# Fitting a minibinder to an iron-sulfur cluster assembly accessory protein

The surface covered by this binder consisted mostly of beta strands, mixing small hydrophobic side chains with polar ones, bordered by acidic loops and a bit of helix. It belonged to an iron-sulfur cluster assembly accessory protein from Corallococcus.

Target sequence: MRKFHAAAVGADEMQDINTYAVVLAERHDGAGMRLEIQKSLSFDDQDRVGGMDTYCLCTESGACHYGGVTRWMVGESSIEVLLDARASSALGVDGGFQVEVSGQYLPILREALQRLLGT

The starting binder, with 64 residues and three helices: MESIREAETKEEALEVVEAAIERLENEEEWRELRSEFRGFFAGLGDIMGMARVVAEWRKYRKRR

Co-folded model of the target and the binder:
Amino acid sequence: MRKFHAAAVGADEMQDINTYAVVLAERHDGAGMRLEIQKSLSFDDQDRVGGMDTYCLCTESGACHYGGVTRWMVGESSIEVLLDARASSALGVDGGFQVEVSGQYLPILREALQRLLGT
Amino acid sequence: MESIREAETKEEALEVVEAAIERLENEEEWRELRSEFRGFFAGLGDIMGMARVVAEWRKYRKRR
């Protein structure tokens, strides 16, 4: 499990580039450990053919992977995202992410993760 | 040498990002550019700036 405390959390619907994204960052300036999850607002046939018709996970190293979350939850002071083997390998983590957050960010994260990772 | 270093605003920086991504020829070049962009947005303290960079790259990848 990759574990860190996110001092900063943001979510943005970027309509001009057809994207919704959430970022959990270890530092307020965005340096350090980072979990980013993005999803296009709408999908077309090119997305479906290319396997891009789902969410994309990205880390501070620049590794990115489409799909692969097997389970996720929002706790009282953290979120957890578990990955299948292919996603774990591609992102360079063992099993997934466990990110501690301030309680103030939980409503933002519940909404964002349901939107990105929900059915 | 570093064209993003000349940007003075977030809007100027994002224009540089878009132009640079359009010129990419491979993923190795993307990794190098991403490192530069991450440094720039970290200097601004903008955690969502890199999210736009990644989104632009995903859009580029889709067209290829």

All structures and binding outcomes here were predictions, with no experimental measurements behind them. Each trial mutated the best design so far, called the reference, and only improvements were carried forward.

## Trial 1: Tyr41 and Leu52

Tyrosine in place of Phe41 and leucine in place of Arg52 were computed to be unfavorable. The binder could not be placed reliably. Arg52 had lain against target Met14 and Ile17 and formed a salt bridge with target Asp16, so losing its charge may have mattered.

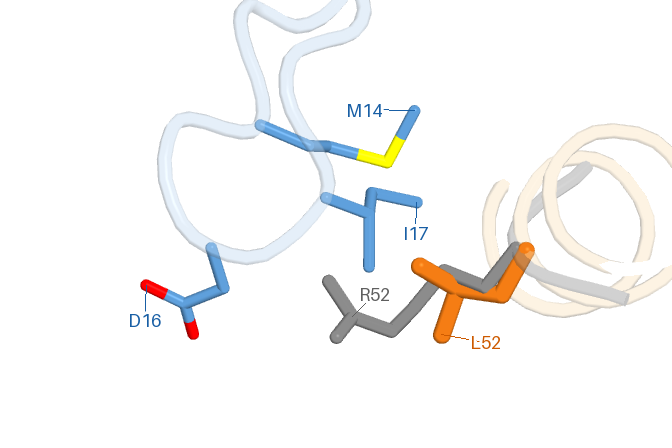
Leucine (orange) in place of Arg52 (gray), with target Met14, Asp16 and Ile17 (blue). Dashes in these pictures mark polar contacts in a single prediction; some don't hold up in repeat predictions, and the text doesn't count them.

## Trial 2: Glu34, Glu38, Asp56 and Pro61

Glutamate in place of both Arg34 and Arg38, aspartate in place of Glu56 and proline in place of Arg61 were computed to be unfavorable, leaving no trustworthy complex. Both binder arginines had donated hydrogen bonds to the target backbone, which glutamate cannot do. Proline may also have disturbed helix 3.

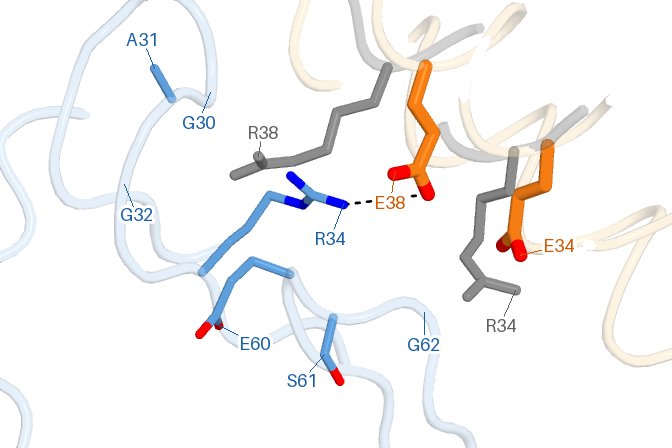
Glutamate in place of binder Arg34 and Arg38, near target Gly30, Glu60 and Ser61.

## Trial 3: Leu17, Asp45, Tyr52 and Thr54

Leucine in place of Val17, aspartate in place of Gly45, tyrosine in place of Arg52 and threonine in place of Val54 were computed to be favorable, giving a new reference.

On helix 3, Tyr52 still covered target Met14 and Ile17 and hydrogen-bonded to Asp16. Threonine, about valine's size but bearing a hydroxyl, added a hydrogen bond to target Glu36 and contact with Cys58. These two plausibly drove the gain, though neither was tested alone.

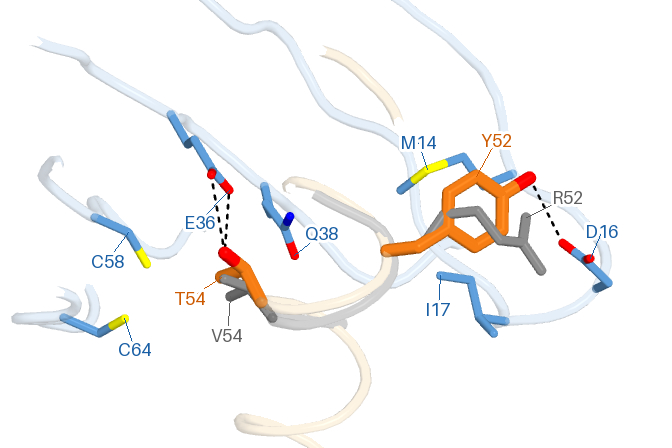
Tyrosine in place of Arg52 and threonine in place of Val54, near target Asp16 and Glu36.

## Trial 4: Tyr31, Met45, Met54 and His55

Tyrosine in place of Arg31, methionine in place of both Asp45 and Thr54, and histidine in place of Ala55 were computed to be strongly unfavorable. Met54 gave up the hydrogen bond to target Glu36. His55 bonded to the backbone of target Ile17, but binder Ala51 lost its bond to target Gln38, suggesting that extra bulk displaced helix 3.

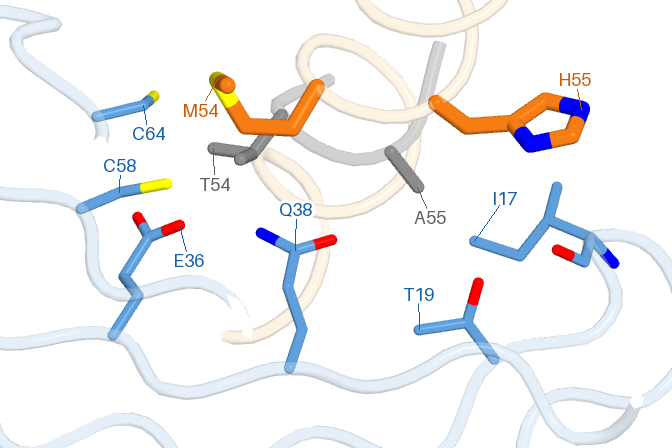
Methionine in place of Thr54 and histidine in place of Ala55, near target Ile17 and Glu36.

## Trial 5: Leu47, Gln51 and Lys54

With leucine in place of Ile47, glutamine in place of Ala51 and lysine in place of Thr54, the computed result was very unfavorable. No dependable binding mode emerged. All three original residues had sat against the target's strands, Ile47 on a hydrophobic patch, where reshaped or longer side chains may have fitted poorly.

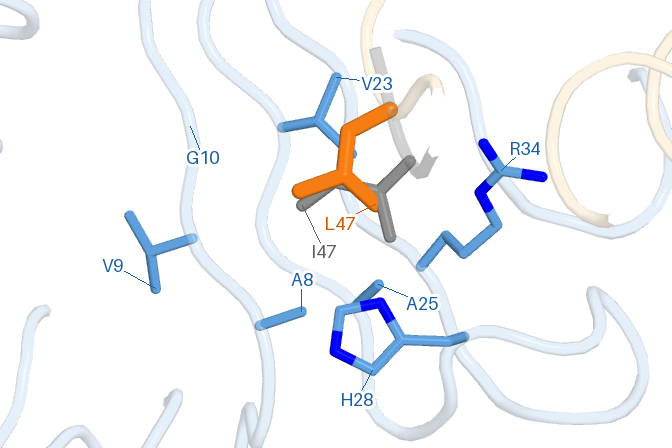
Leucine in place of Ile47, near target Ala8, Val9, Val23 and Ala25.

## Trial 6: Lys34 and Asn62

Lysine in place of binder Arg34 and asparagine in place of Lys62 were computed to be highly unfavorable. Neutral Asn62 hydrogen-bonded to target Asp47 but could not reproduce the salt bridges to Asp44 and Asp47. Lys34 traded backbone bonds at target Thr59 and Glu60 for Ser61 and lost arginine's packing. Either mutation could have been costly.

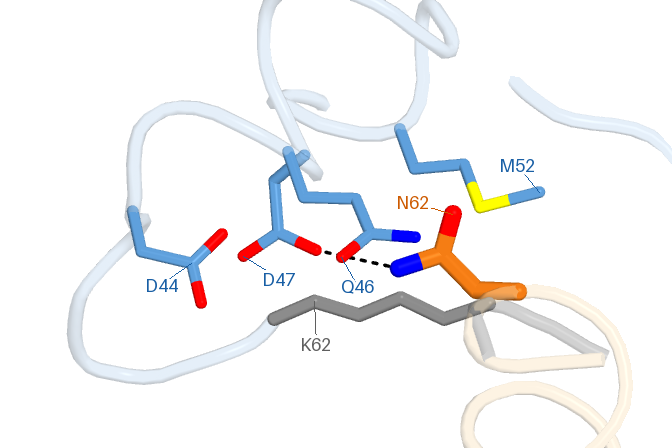
Asparagine in place of Lys62, near target Asp44, Asp47 and Met52.

## Trial 7: Lys34 and Val47

Pairing lysine in place of binder Arg34 with valine in place of Ile47 was computed to be strongly unfavorable. Lys34 only grazed target Gly62. Valine, one carbon smaller than isoleucine, still reached target Val23 but lost Ala8, Val9 and Ala25, probably leaving that patch underfilled.

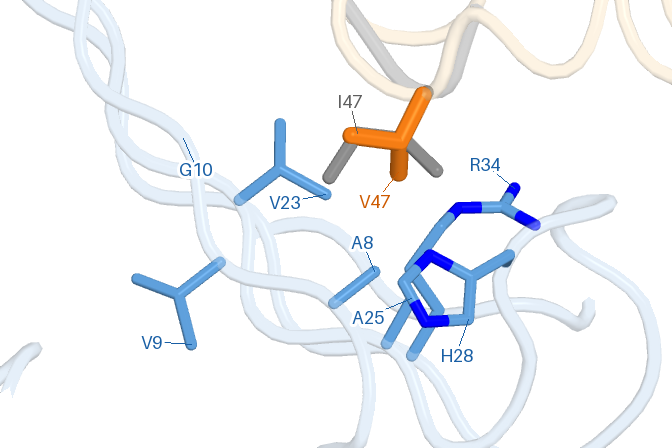
Valine in place of Ile47, beside target Ala8, Val9 and Val23.

## Trial 8: Gly45, Gln50 and Lys57

Glycine in place of Asp45, glutamine in place of Met50 and lysine in place of Trp57 were computed to be very unfavorable. Yet Gln50 gained a hydrogen bond to target Arg34, and Lys57 bonded to the backbone of target Gly62. Although binder Arg34 lost its bond to target Thr59, the contacts did not explain so large a setback.

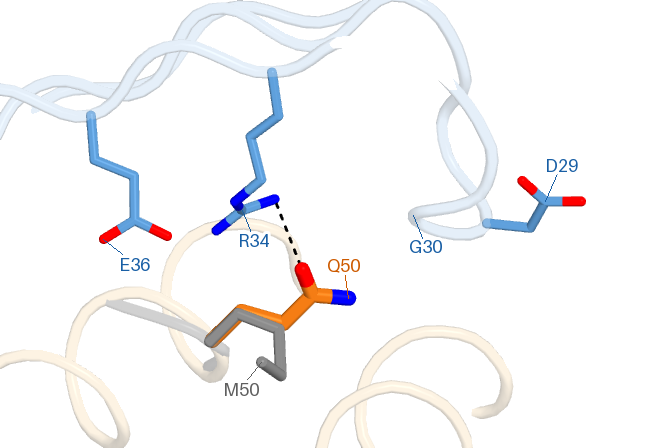
Glutamine in place of Met50, near target Asp29 and Arg34.

## Trial 9: Phe34, Ile51, Ala58 and Tyr62

Phenylalanine in place of binder Arg34, isoleucine in place of Ala51, alanine in place of Arg58 and tyrosine in place of Lys62 were computed to be highly unfavorable. The binder's position became uncertain. Removing Arg58, which had hydrogen-bonded to target Gln38, Ser40 and Tyr66, along with the salt-bridging Lys62, likely stripped helix 3 of polar anchors.

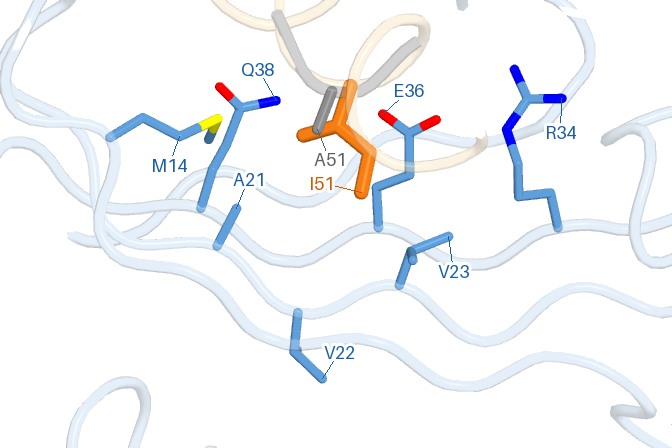
Isoleucine in place of Ala51, near target Met14, Ala21 and Gln38.

## Trial 10: Tyr42 and Leu62

For tyrosine in place of Ala42 and leucine in place of Lys62, the computed effect was unfavorable. On helix 2, Tyr42 touched target Gly30 and Ala31 instead of Asp29. Leu62 stayed against target Met52 but lost the salt bridges, suggesting that hydrophobic contact could not substitute for charge there.

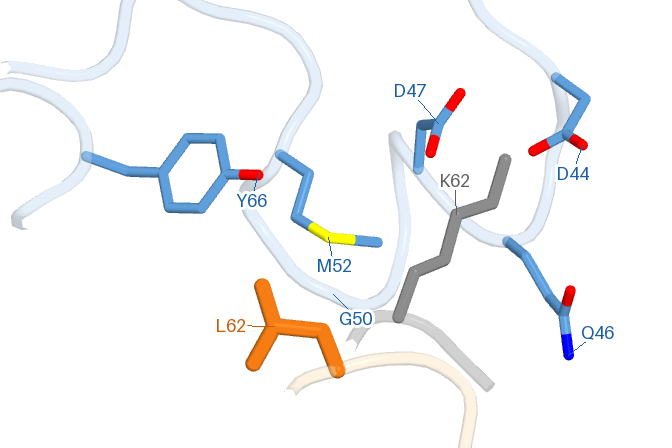
Leucine in place of Lys62, near target Asp44, Asp47 and Met52.

## Trial 11: Tyr34, Gly45 and Gln50

Tyrosine in place of binder Arg34, glycine in place of Asp45 and glutamine in place of Met50 were computed to be roughly neutral, so the reference stood. Tyr34 lay along target Glu60 to Gly62 without arginine's hydrogen bonds, while Gln50 again bonded to target Arg34. Trial 8 shared Gly45 and Gln50, so either Lys57 hurt there or Tyr34 compensated here.

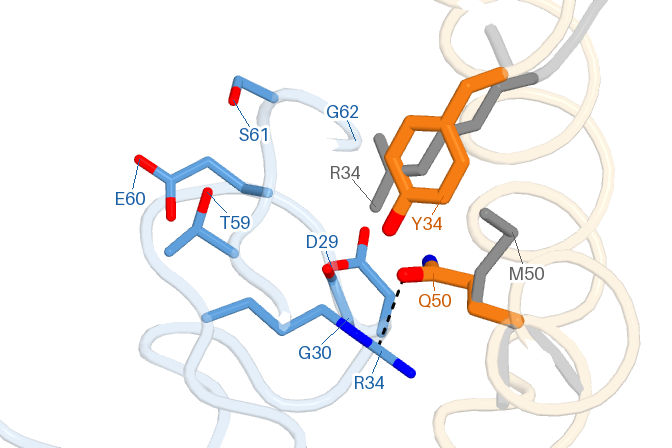
Tyrosine in place of binder Arg34 and glutamine in place of Met50, near target Glu60 and Arg34.

## Trial 12: Pro47 and Phe54

Proline in place of Ile47 and phenylalanine in place of Thr54 were computed to be unfavorable. Pro47 only skimmed the hydrophobic patch. Phe54 spread across target Cys56, Cys58 and Cys64 but could not hydrogen-bond to Glu36, and its broader contact apparently failed to repay those losses.

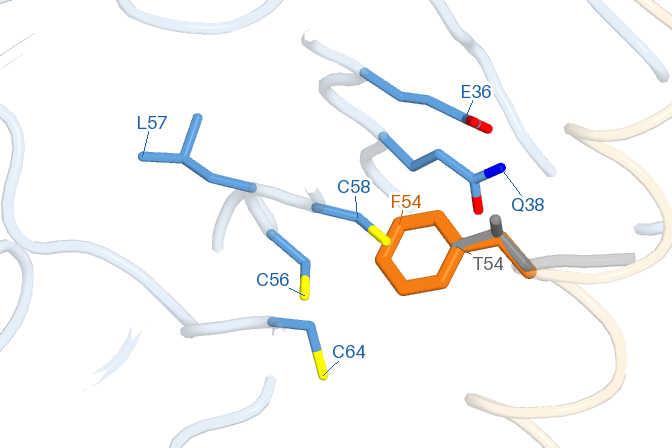
Phenylalanine in place of Thr54, near target Glu36, Cys56, Cys58 and Cys64.

## Trial 13: Lys5, Glu43, Gln50 and Trp60

Lysine in place of Arg5, glutamate in place of Gly43, glutamine in place of Met50 and tryptophan in place of Tyr60 were computed to be favorable, and all were kept.

Only Gln50 touched the target consistently. Where methionine had simply rested against target Arg34, glutamine hydrogen-bonded to it and to the backbone of target Asp29. That may have helped, although Gln50 had brought no overall gain alongside Gly45.

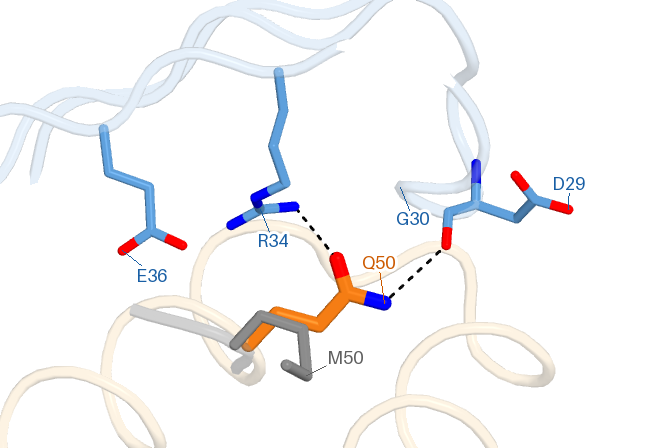
Glutamine in place of Met50, beside target Asp29, Gly30 and Arg34.

## Trial 14: Val24 and Met30

Valine in place of Leu24 and methionine in place of Trp30 were computed to be favorable and joined the reference. Neither position, in a loop and helix 2 respectively, made lasting contact with the target before or after, so the interface offered no explanation.

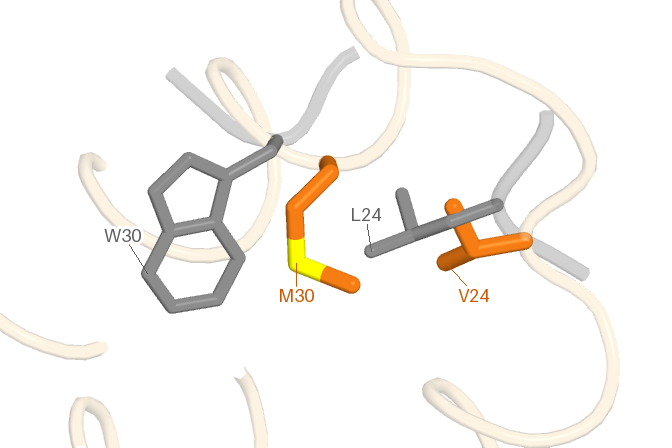
Valine in place of Leu24 and methionine in place of Trp30, with no target residue nearby.

## Trial 15: Val47, Glu51, Leu55 and Met58

Valine in place of Ile47, glutamate in place of Ala51, leucine in place of Ala55 and methionine in place of Arg58 were computed to be strongly unfavorable. No convincing complex resulted. Enlarging the alanines may have crowded the target's strands, and methionine could not supply arginine's hydrogen bonds.

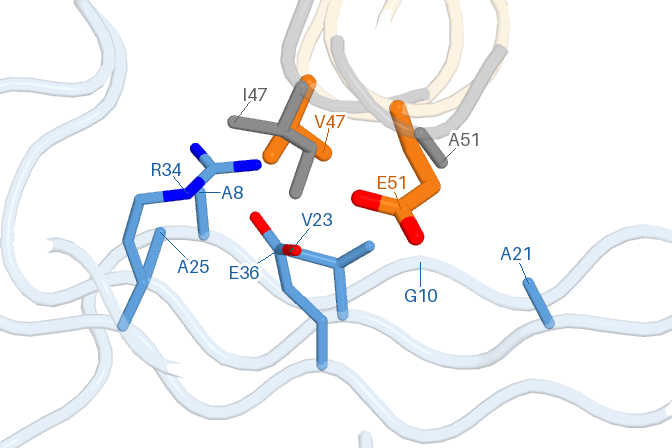
Valine in place of Ile47 and glutamate in place of Ala51, near target Val23 and Glu36.

## Trial 16: Thr47 and Tyr50

With threonine in place of Ile47 and tyrosine in place of Gln50, the computed outcome was very unfavorable. Thr47 still met target Ala8, Val9 and Val23, but its hydroxyl probably suited that nonpolar patch poorly. Tyr50 bonded to the target backbone at Asp29 and Gly30 while losing the hydrogen bond to target Arg34.

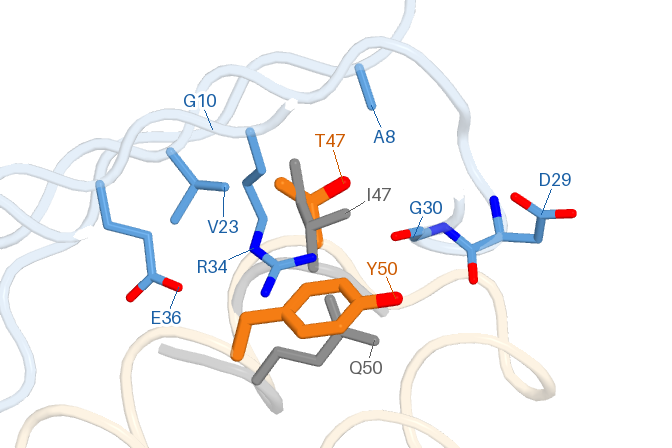
Threonine in place of Ile47 and tyrosine in place of Gln50, near target Val23, Asp29 and Arg34.

## Trial 17: Lys8, Lys14 and Phe57

Lysine in place of both Glu8 and Leu14, with phenylalanine in place of Trp57, was computed to be favorable, and this design became the reference. From helix 1, where leucine had made no stable contact, Lys14 formed a salt bridge with target Asp16 as binder Tyr52 released it. Phe57 touched target Cys64, as tryptophan had. The new charge pair was a plausible but unisolated cause.

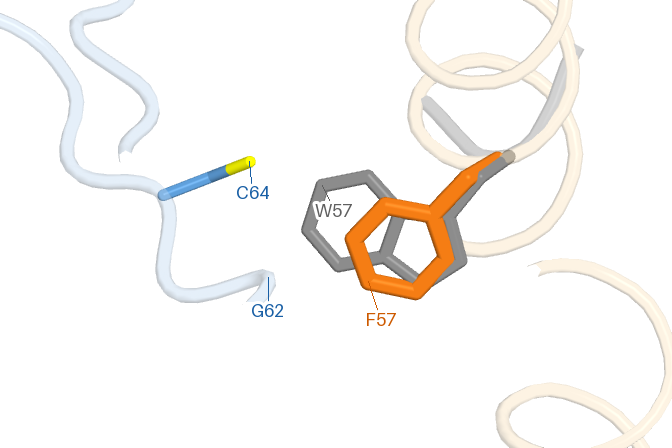
Phenylalanine in place of Trp57, near target Gly62 and Cys64.

## Trial 18: Asn14 and Tyr58

Asparagine in place of Lys14 and tyrosine in place of Arg58 were computed to be highly unfavorable. The salt bridge to target Asp16 vanished, though binder Tyr52 resumed its hydrogen bond there. Tyr58 lay against the target's cysteines and Tyr66 without arginine's hydrogen bonds, suggesting that an aromatic ring was a poor substitute for that network.

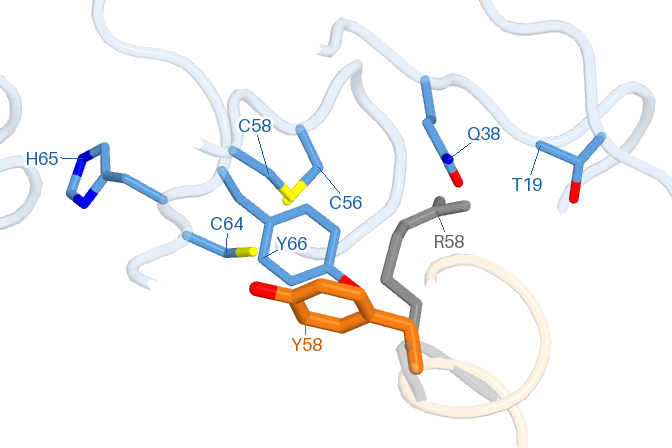
Tyrosine in place of Arg58, near target Gln38, Cys56 and Tyr66.

## Trial 19: Ala14, His45, Asn48 and Val57

Alanine in place of Lys14, histidine in place of Asp45, asparagine in place of Met48 and valine in place of Phe57 were computed to be unfavorable. Met48 had spanned target Gly10 to Asp12, Ala21 and Val23, whereas the shorter, polar Asn48 reached only Asp12. Ala14 lost the salt bridge, Val57 lost target Cys64, and His45 shifted from target His28 to Asp29. Any of these could have contributed.

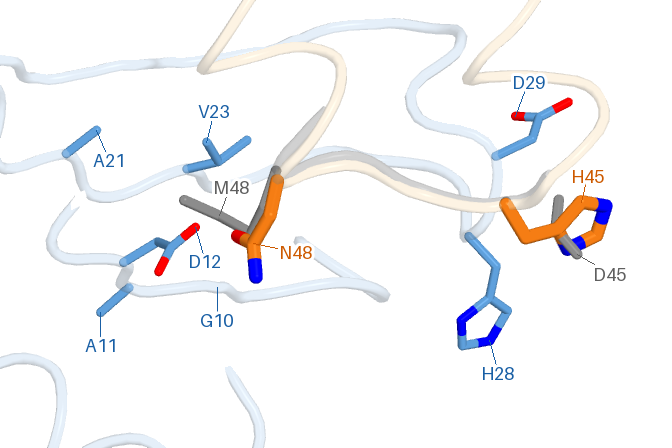
Asparagine in place of Met48 and histidine in place of Asp45, near target Asp12, Val23 and Asp29.

## The final design

The best design came from trial 17 and also carried the mutations of trials 3, 13 and 14. It was computed to be far more favorable than the start, with a confidently predicted interface.

Final sequence: MESIKEAKTKEEAKEVLEAAIERVENEEEMRELRSEFRGFFAELDDIMGQAYVTAEFRKWRKRR

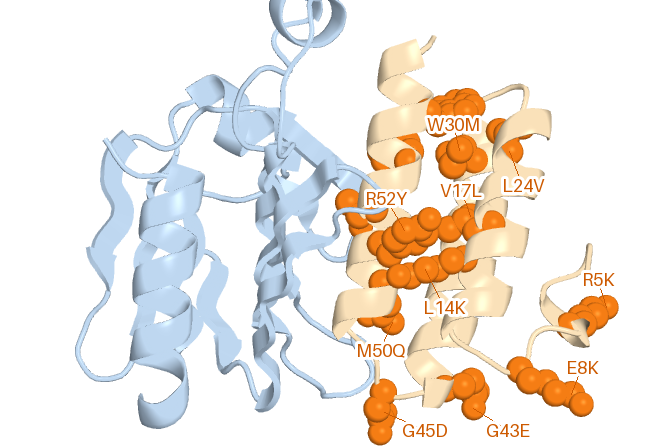
The final complex, with the target pale blue, the binder pale orange and mutated side chains as orange spheres.

## What this target wants from a binder

The predictions favored an interface carried by helix 3, with hydrophobic Ile47 and Met48 covering the patch around target Val23 and small alanines at binder positions 51 and 55. They favored hydrogen bonds from Gln50 to target Asp29 and Arg34, from Thr54 to target Glu36, and from Arg58 to target Gln38, Ser40 and Tyr66.

Around that core, the preferred design set aromatic Tyr52 against target Met14 and Ile17, and Phe57 against target Cys64. Positive charges met the acidic edges: Lys14 at target Asp16, and Lys62 at target Asp44 and Asp47.

Because mutations always came in groups, these preferences remained inferences. The predictions argued against smaller or polar residues at binder positions 47 and 48, bulk at 51, 54 and 55, lysine or glutamate at 34, and trading the polar contacts of Arg58 or Lys62 for packing alone.